# A helical minibinder against a Nonomuraea glyoxalase-family protein

## The starting design and its interface

The target is a Nonomuraea protein of the glyoxalase/bleomycin resistance protein/dioxygenase superfamily, and the sequence used may be one domain of it.

Target sequence: MHTTLIVIYTDRLQECTDFYTSVGLPLQIEQHGNGPEHYATELGTTLFELYPTSERRPATGSLRLGFRIPDHAVARELPPGRHLLTDPDGRTVALEIIKETTRRTA

Starting binder, 90 residues: SVIERLRRLLEELDERVDRVLNAEEENDEDDIHLVTRLFIAARRYIAARARGDRGEAREAVRKFLYYASQLKNRRLARAFYDYLREILAV

Here is the predicted structure of the unmutated complex.
């Protein structure tokens, strides 16, 4: 059993995109047809999306998220280990930064 | 180059998909999320081809087919299957 889709609707789309990118999610801008610009990436088998709110899609609100991220993906100066961060909408994000020990960089 | 041709084909697909989506007054939300997954898989395939990573390229195709098979809009499905056929010939 696996999570396949997470969609967060937010009034702070760019701020949230910047936050989740900073903690290592490789979000890419998406827009299809006349639909709204949104940001998305696959985390393993899960599609993770940030969308603007609309009349039919109000802000998601409270949610707690945990991510396990390799240290080289994190743009923030955080040591390996566990961190609790707060996103622009007040969500707690539990971040586990993993030190990669066999990485080669040529 | 092969990579440049693959990227051109993806741009053509994007334009075609936009036309299909814009022809509808309202699109099924499941299809909208599948379209996002299909483009992610398409970009993953091109990146894998650029690296010579045959295993990753095969996985990207597997995911692409899995998502394309779930599309409800038949014109969307046709666009993505036509694209897959074209890139596998490159």
């Amino acid at each position: 059993m696996h999570t396949t889709l997470i969609v967060i609707y937010t009034d702070r789309l760019q701020e949230c995109t910047d936050f989740y990118t900073s903690v290592g999610l490789p979000l890419q801008i998406e827009q299809h047809g006349n639909g709204p610009e949104h940001y998305a990436t696959e985390l393993g088998t899960t599609l993770f999306e940030l969308y603007p709110t609309s009349e039919r899609r109000p802000a998601t609100g409270s949610l707690r998220l945990g991510f396990r991220i390799p240290d080289h993906a994190v743009a923030r100066e955080l040591p390996p280990g566990r961190h609790l961060l707060t996103d622009p909408d007040g969500r707690t994000v539990a971040l586990e930064i993993i030190k990669e020990t066999t990485r080669r960089t040529a | 180059s092969v990579i440049e041709r693959l990227r051109r084909l993806l741009e053509e697909l994007d334009e075609r998909v936009d036309r299909v989506l814009n022809a509808e007054e309202e699109n099924d939300e499941d299809d909208i999320h599948l379209v996002t997954r299909l483009f992610i898989a398409a970009r993953r395939y091109i990146a894998a081809r650029a690296r010579g990573d045959r295993g990753e390229a095969r996985e990207a195709v597997r995911k692409f087919l899995y998502y394309a098979s779930q599309l409800k809009n038949r014109r969307l499905a046709r666009a993505f299957y036509d694209y897959l056929r074209e890139i596998l010939a490159v």

The binder lays helix 2 across the target's strands, which present hydrophobic L5 and L47 alongside acidic E30, E42 and E49. Binder helix 1 meets the target loop formed by H32, G33 and N34, while helix 3 reaches target E42.

All structures and changes in binding described here are predicted by computation, and none is measured. Each round modifies the best design so far, called the reference, and is compared with it.

## Helix 2 and the target's strands

Round 1 changes H to Y at position 33 in helix 2 and K to Y at position 63 in helix 3. Binder H33 rests against target L5 and Y51 and hydrogen-bonds to E49, while binder K63 forms a salt bridge with target E42. The result is a large predicted loss, and the model cannot place the binder reliably. Crowding at position 33 or removal of the charge at 63 could be responsible.

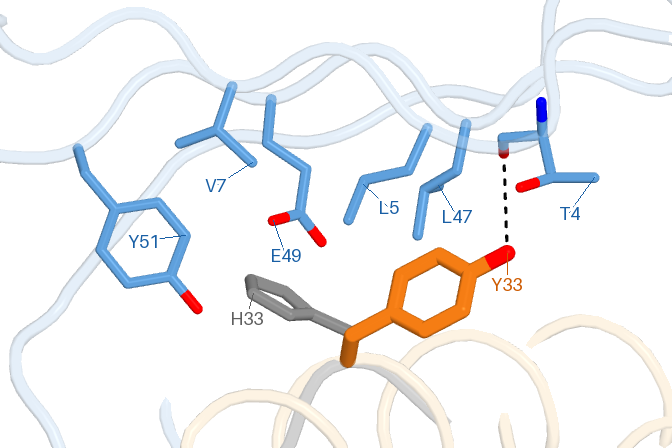
H to Y at position 33 near target L5, E49 and Y51, with the old side chain in gray, the new one in orange and target residues in blue. These views use one predicted model apiece and draw its polar contacts as dashes; a bond that most other predictions lack is treated as absent in the text.

Round 2 changes E to Q at position 29, where the helix 2 glutamate pairs with target R57. Computed binding is about the same, and the change is not kept. The neutral glutamine only grazes R57, which suggests that this salt bridge contributes little.

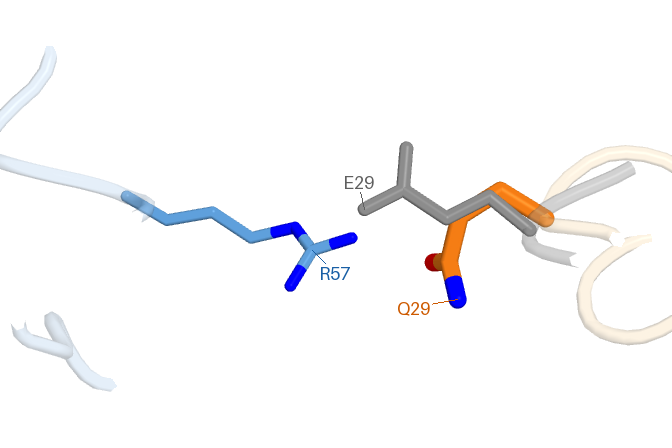
E to Q at position 29, with target R57.

Round 3 changes T to F at position 36. This threonine in helix 2 lies against target E30 and L47 and hydrogen-bonds to H38. The variant is far less likely to bind, by the model, and has no dependable bound arrangement. A phenyl ring is probably too bulky for this largely polar site.

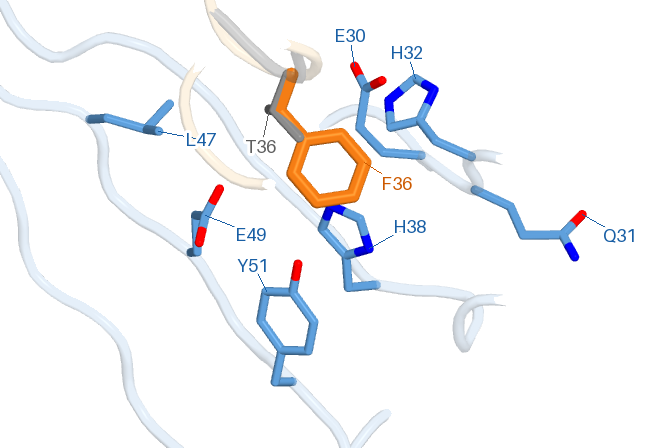
T to F at position 36, overlaid on the earlier design's pose, with target E30, H32, H38 and L47.

Round 4 combines I to V at position 32 with R to S at position 43, both in helix 2. Binder I32 brushes target Y51, and binder R43 has a hydrogen bond to target Q28 and a salt bridge with E30. There is no clear predicted gain or loss, so the reference stands. The valine makes no lasting contact, the serine keeps the bond to Q28, and binder I40 picks up contact with target A40. The salt bridge to E30 appears dispensable in this combination.

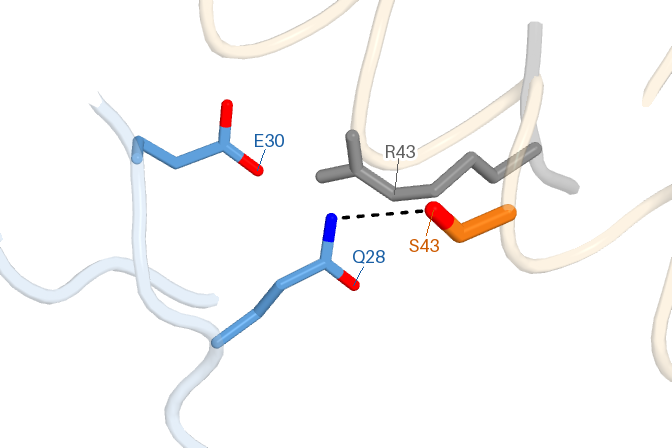
R to S at position 43, with target Q28 and E30.

Round 5 changes T to D at position 36, replacing the threonine that contacts target E30, H38 and L47. Computed binding goes up, and this design becomes the reference. The aspartate packs against target E30 and H38 and hydrogen-bonds to both H32 and H38. Nearby, binder H33 gains contact with target L47, and binder I40 with target A40. The carboxylate sits close to the like charges of target E30 and E49, but engaging both histidines apparently outweighs that repulsion.

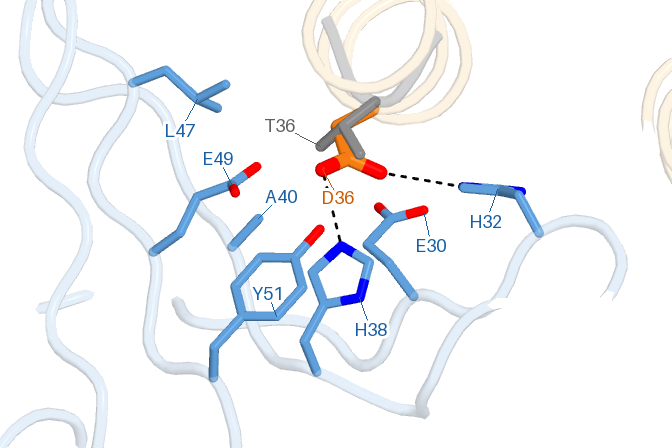
T to D at position 36, with target E30, H32, H38 and E49.

## Contacts around target H32

Round 6 changes L to T at position 21 in helix 1, where the leucine covers target H32 and G33. This brings a predicted loss, and the leucine stays. The threonine hydrogen-bonds to the backbone of target G33, and a salt bridge appears between binder E26 and target R56. These polar contacts seem a poor substitute for the leucine's nonpolar packing against the loop.

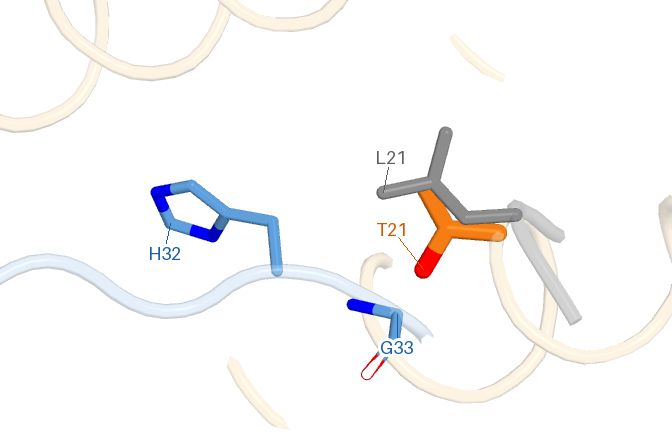
L to T at position 21, with target H32 and G33.

Round 7 pairs V to I at position 20 in helix 1 with V to L at position 35 in helix 2. Binder V20 has no persistent target contact, while V35 leans on target H32. Computed binding holds level, and neither change is carried forward. I20 also stays clear of the target, and L35 still meets H32. Binder D36 gains packing with target A40 and L47, while binder H33 loses it with L47 and binder Y67 with E42. The contacts shift with no evident net benefit.

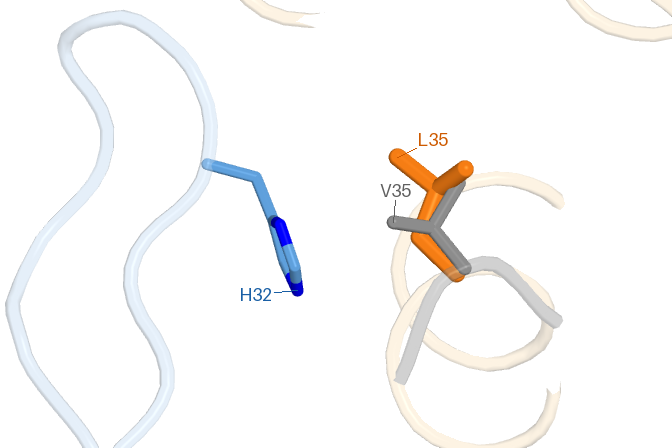
V to L at position 35, with target H32.

Round 8 changes D to A at position 36, removing the carboxylate that bonds to target H32 and H38 and lies near E30 and E49. A large predicted loss follows, and the aspartate is retained. Alanine hardly reaches any of these residues. Because it removes the charge repulsion and still fares much worse, the aspartate's hydrogen bonds and fit are probably what matter here.

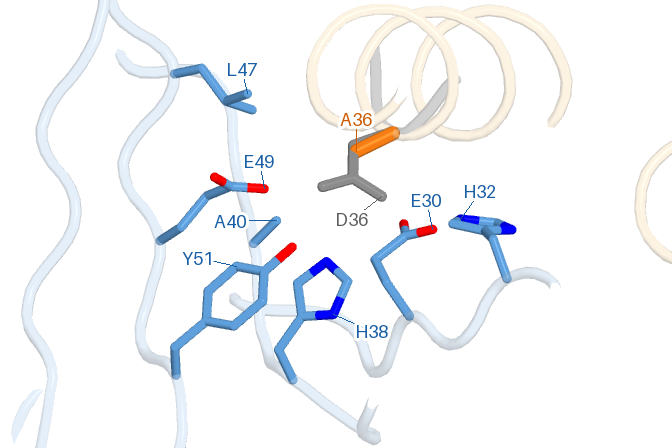
D to A at position 36, with target E30, H32, H38 and E49.

## Helix 2 and the flanking helices

Round 9 changes H to V at position 33. In the reference, this histidine packs against target L5 and L47 and hydrogen-bonds to E49. The variant is about as likely to bind, by the model, and is not adopted. Valine makes only faint contact with the two leucines and has no bond to E49, so the histidine's interactions do not appear essential.

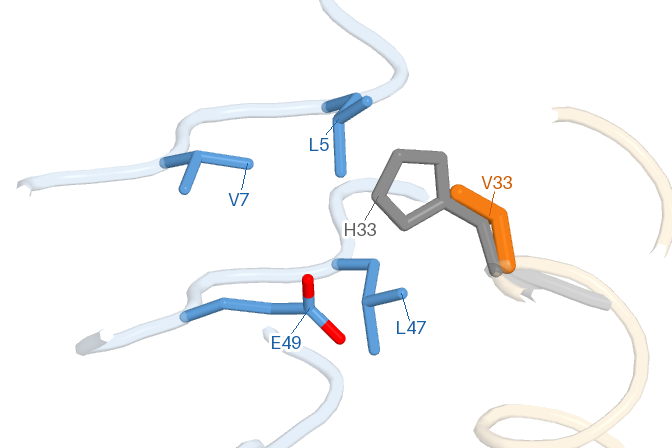
H to V at position 33, with target L5, L47 and E49.

Round 10 changes D to Y at position 36, the aspartate held by target H32 and H38. Computed binding goes down sharply, and no trustworthy complex emerges. Tyrosine can form hydrogen bonds, yet it fares as phenylalanine does, which points to a lack of room for an aromatic ring.

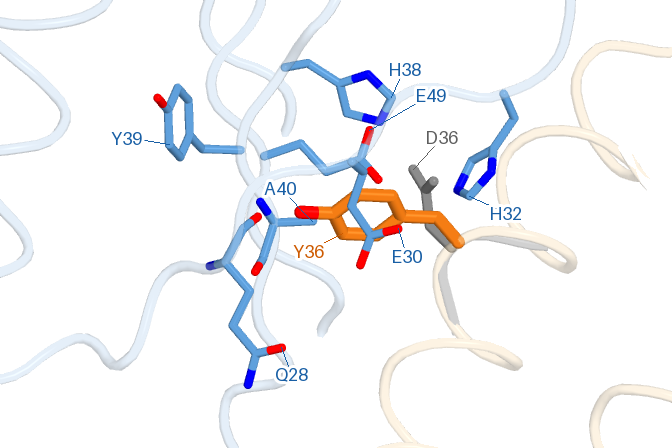
D to Y at position 36, overlaid on the earlier design's pose, with target E30, H32, H38 and E49.

Round 11 makes two changes, I to N at position 40 in helix 2 and K to Q at position 63. Binder I40 lies across target A40, T41 and E42. Binder K63 has a salt bridge with target E42 and a hydrogen bond to the backbone of G44. The pair gives a large predicted loss and is set aside. Both new amides hydrogen-bond to target E42, but this apparently cannot replace the hydrophobic packing and the charge pair. Their separate costs are unknown.

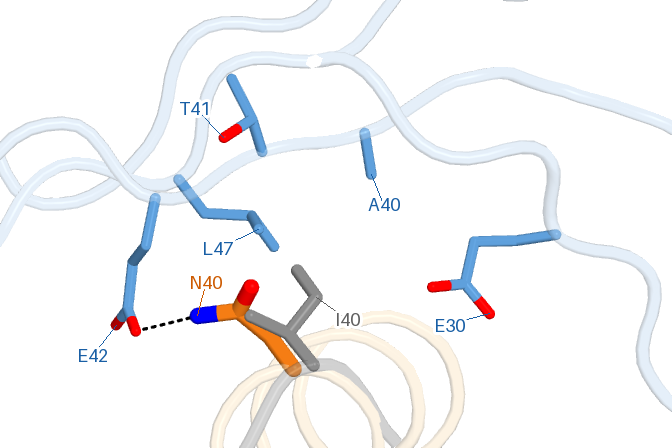
I to N at position 40, with target A40, T41 and E42.

Round 12 combines D to T at position 18 in helix 1 with V to I at position 35. Binder D18 sits against target G33 and hydrogen-bonds to its backbone, and binder V35 contacts target H32. The design is less likely to bind, by the model, so the reference is unchanged. The isoleucine keeps the H32 contact, whereas the threonine scarcely meets G33. The missing backbone bond is a plausible cause, although an effect of the isoleucine cannot be excluded.

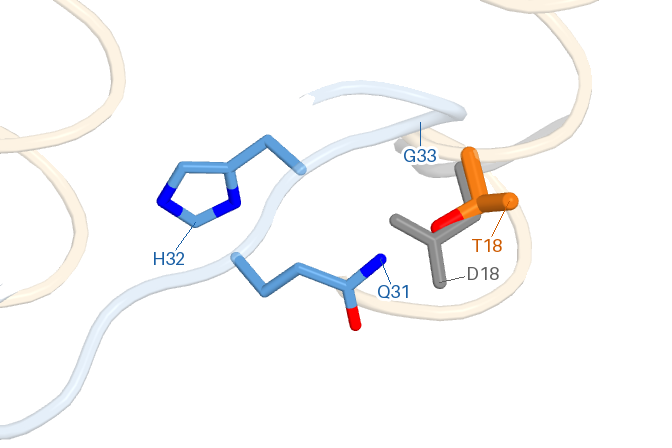
D to T at position 18, with target Q31, H32 and G33.

Round 13 introduces H to K at position 33 and R to Y at position 43. Binder H33 contacts target L5, L47 and E49, while binder R43 engages target Q28 and E30. The predicted loss is large, and the model finds no convincing placement for the binder. Both positions have tolerated smaller residues, so a long charged chain at 33 or a bulky ring at 43 may fit poorly. The round does not distinguish between them.

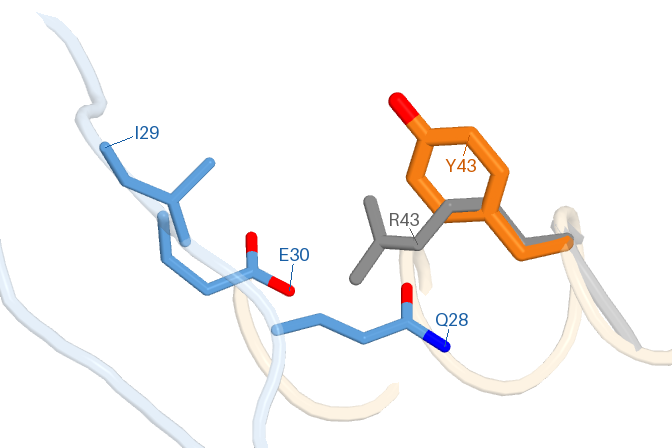
R to Y at position 43, overlaid on the earlier design's pose, with target Q28, I29 and E30.

Round 14 changes I to M at position 32 and R to K at position 44, both in helix 2. Binder I32 has only a glancing contact with target Y51, and binder R44 has no regular partner on the target. The result is a predicted gain, and both changes enter the reference. M32 lightly touches target H32, and K44 lightly touches target E42. Such marginal contacts do not explain the gain, and neither change can be credited alone.

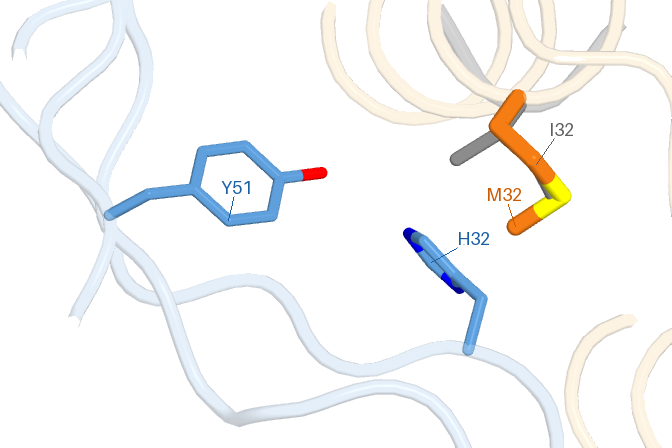
I to M at position 32, with target H32 and Y51.

## The region around target E42

Round 15 changes R to L at position 37 in helix 2. The arginine hydrogen-bonds to the backbones of target T4 and T45, forms a salt bridge with E42 and packs against L47. Computed binding goes down, and the arginine is kept. Leucine lies against target E42 and L47 but can make none of the polar contacts, which probably accounts for the loss.

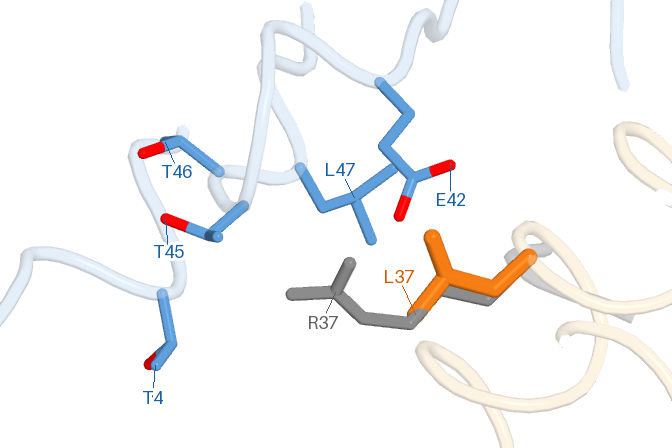
R to L at position 37, with target T4, E42, T45 and L47.

Round 16 takes R to L at position 37 together with R to E at position 78 in helix 4. Binder R37 links target T4, E42, T45 and L47, whereas binder R78 makes no sustained target contact. This too is a predicted loss, and the pair is dropped. The leucine packs as before, and E78 stays off the interface. The charge reversal shows no sign of compensating for the missing arginine at 37.

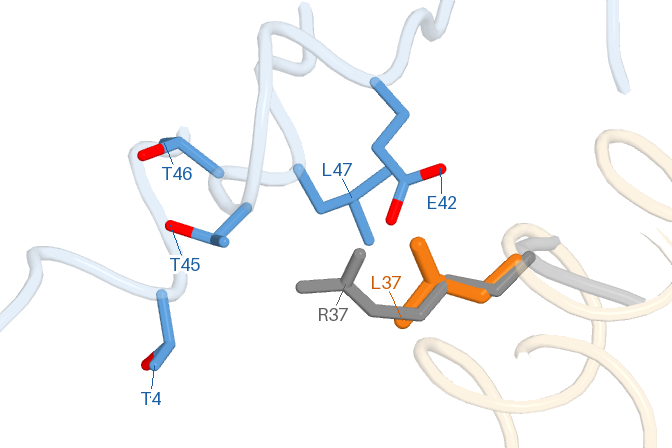
R to L at position 37, from the variant that also changes position 78, with target T4, E42, T45 and L47.

Round 17 changes R to H at position 37, again replacing the side chain that bridges target E42 and the T4 and T45 backbones. By the model, the variant is less likely to bind, and the reference stands. Histidine hydrogen-bonds to target E42 and packs against E42 and L47. Binder K44 gains a salt bridge with E42, and binder D36 a contact with L47. Like leucine, however, histidine misses the backbone bonds, suggesting that arginine's reach and charged tip are what suit this site.

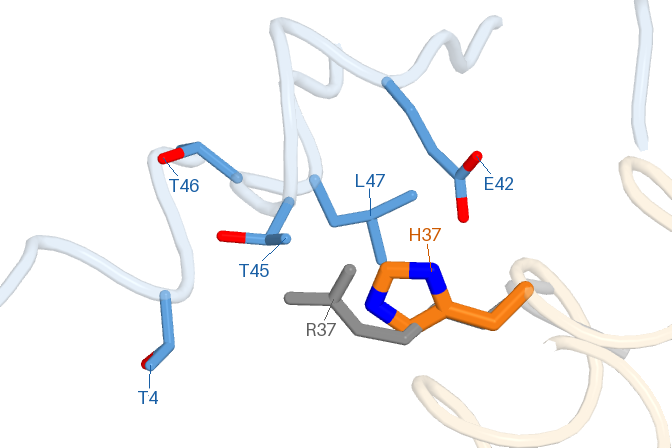
R to H at position 37, with target T4, E42, T45 and L47.

Round 18 pairs I to K at position 40 with K to N at position 63. Binder I40 covers target A40, T41 and E42, and binder K63 is paired with target E42. Computed binding goes down steeply, and neither change is kept. K40 preserves the packing and adds a salt bridge with target E30 and a hydrogen bond to the A40 backbone, while binder K44 pairs with E42. However, N63 has no stable target contact, binder Y67 loses its hydrogen bond to E42, and binder H33 loses contact with target L47. Weakened anchoring of helix 3 may be the cause, as may the cost of partly burying a lysine at 40.

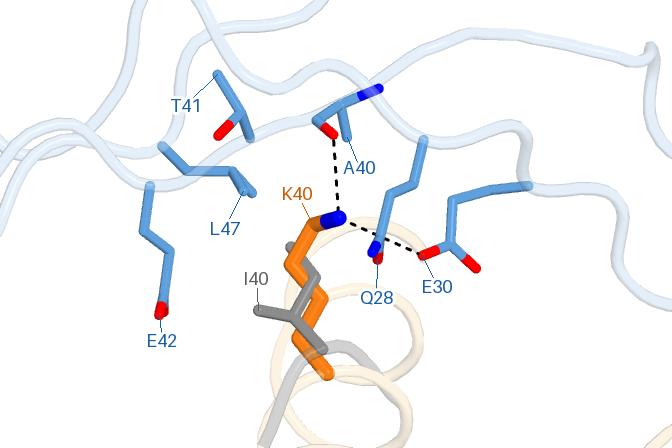
I to K at position 40, with target E30, A40, T41 and E42.

## Helix 1 and the target's H32 to N34 loop

Round 19 changes L to D at position 21 and N to Q at position 22. Binder L21 packs against target H32 and G33. Binder N22 touches target G33 and hydrogen-bonds to both the backbone and side chain of N34. The outcome is a large predicted loss, leaving the reference in place. D21 contacts G33 and bonds to the N34 backbone but no longer covers H32, and Q22 only skims N34. As in round 6, a polar residue at 21 gives up the H32 packing, and the lost bonds at 22 may add to the cost.

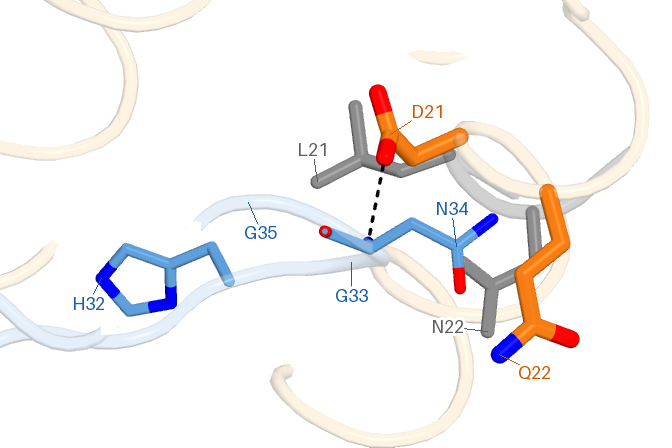
L to D at position 21 and N to Q at position 22, with target H32, G33 and N34.

## The resulting interface

The best design overall comes from round 14. It carries T to D at position 36, I to M at position 32 and R to K at position 44. It shows a large predicted gain over the starting design, and its interface is modelled with confidence.

Final binder: SVIERLRRLLEELDERVDRVLNAEEENDEDDMHLVDRLFIAARKYIAARARGDRGEAREAVRKFLYYASQLKNRRLARAFYDYLREILAV

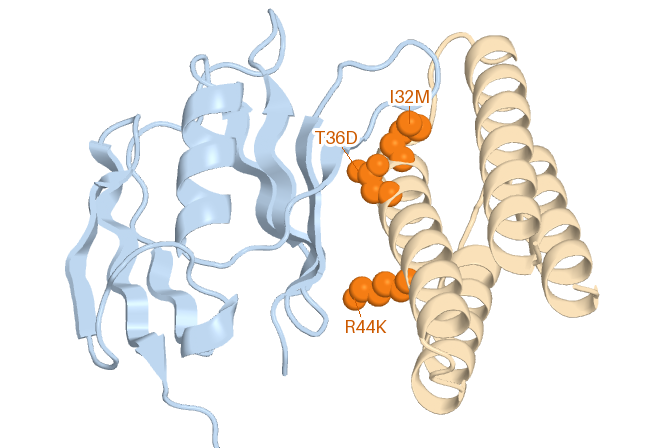
The whole final complex, with the target in pale blue, the binder in pale orange and the side chains that differ from the start as orange spheres.

The predictions favor a compact hydrogen-bonding residue at binder position 36, with aspartate the best of those tried. It engages target H32 and H38 despite the acidic neighbors, whereas alanine and aromatic rings give large predicted losses. They also favor arginine at binder position 37, reaching target E42 and the T4 and T45 backbones, and leucine at binder position 21 to cover target H32 and G33.

Evidence from paired changes is less specific. It supports keeping binder D18 and N22 to hydrogen-bond with the target loop, hydrophobic I40 over the target strand, and positively charged K63 beside target E42. Binder M32 and K44 are favored together, for reasons the contacts leave unclear. There is some latitude at binder positions 29, 33, 35 and 43, although the combinations placing tyrosine or lysine at 33, or tyrosine at 43, fare poorly.

Overall, the predictions argue against crowding helix 2 with aromatic rings, shortening the arginine at 37, or trading nonpolar packing for polar side chains, even when these make new hydrogen bonds.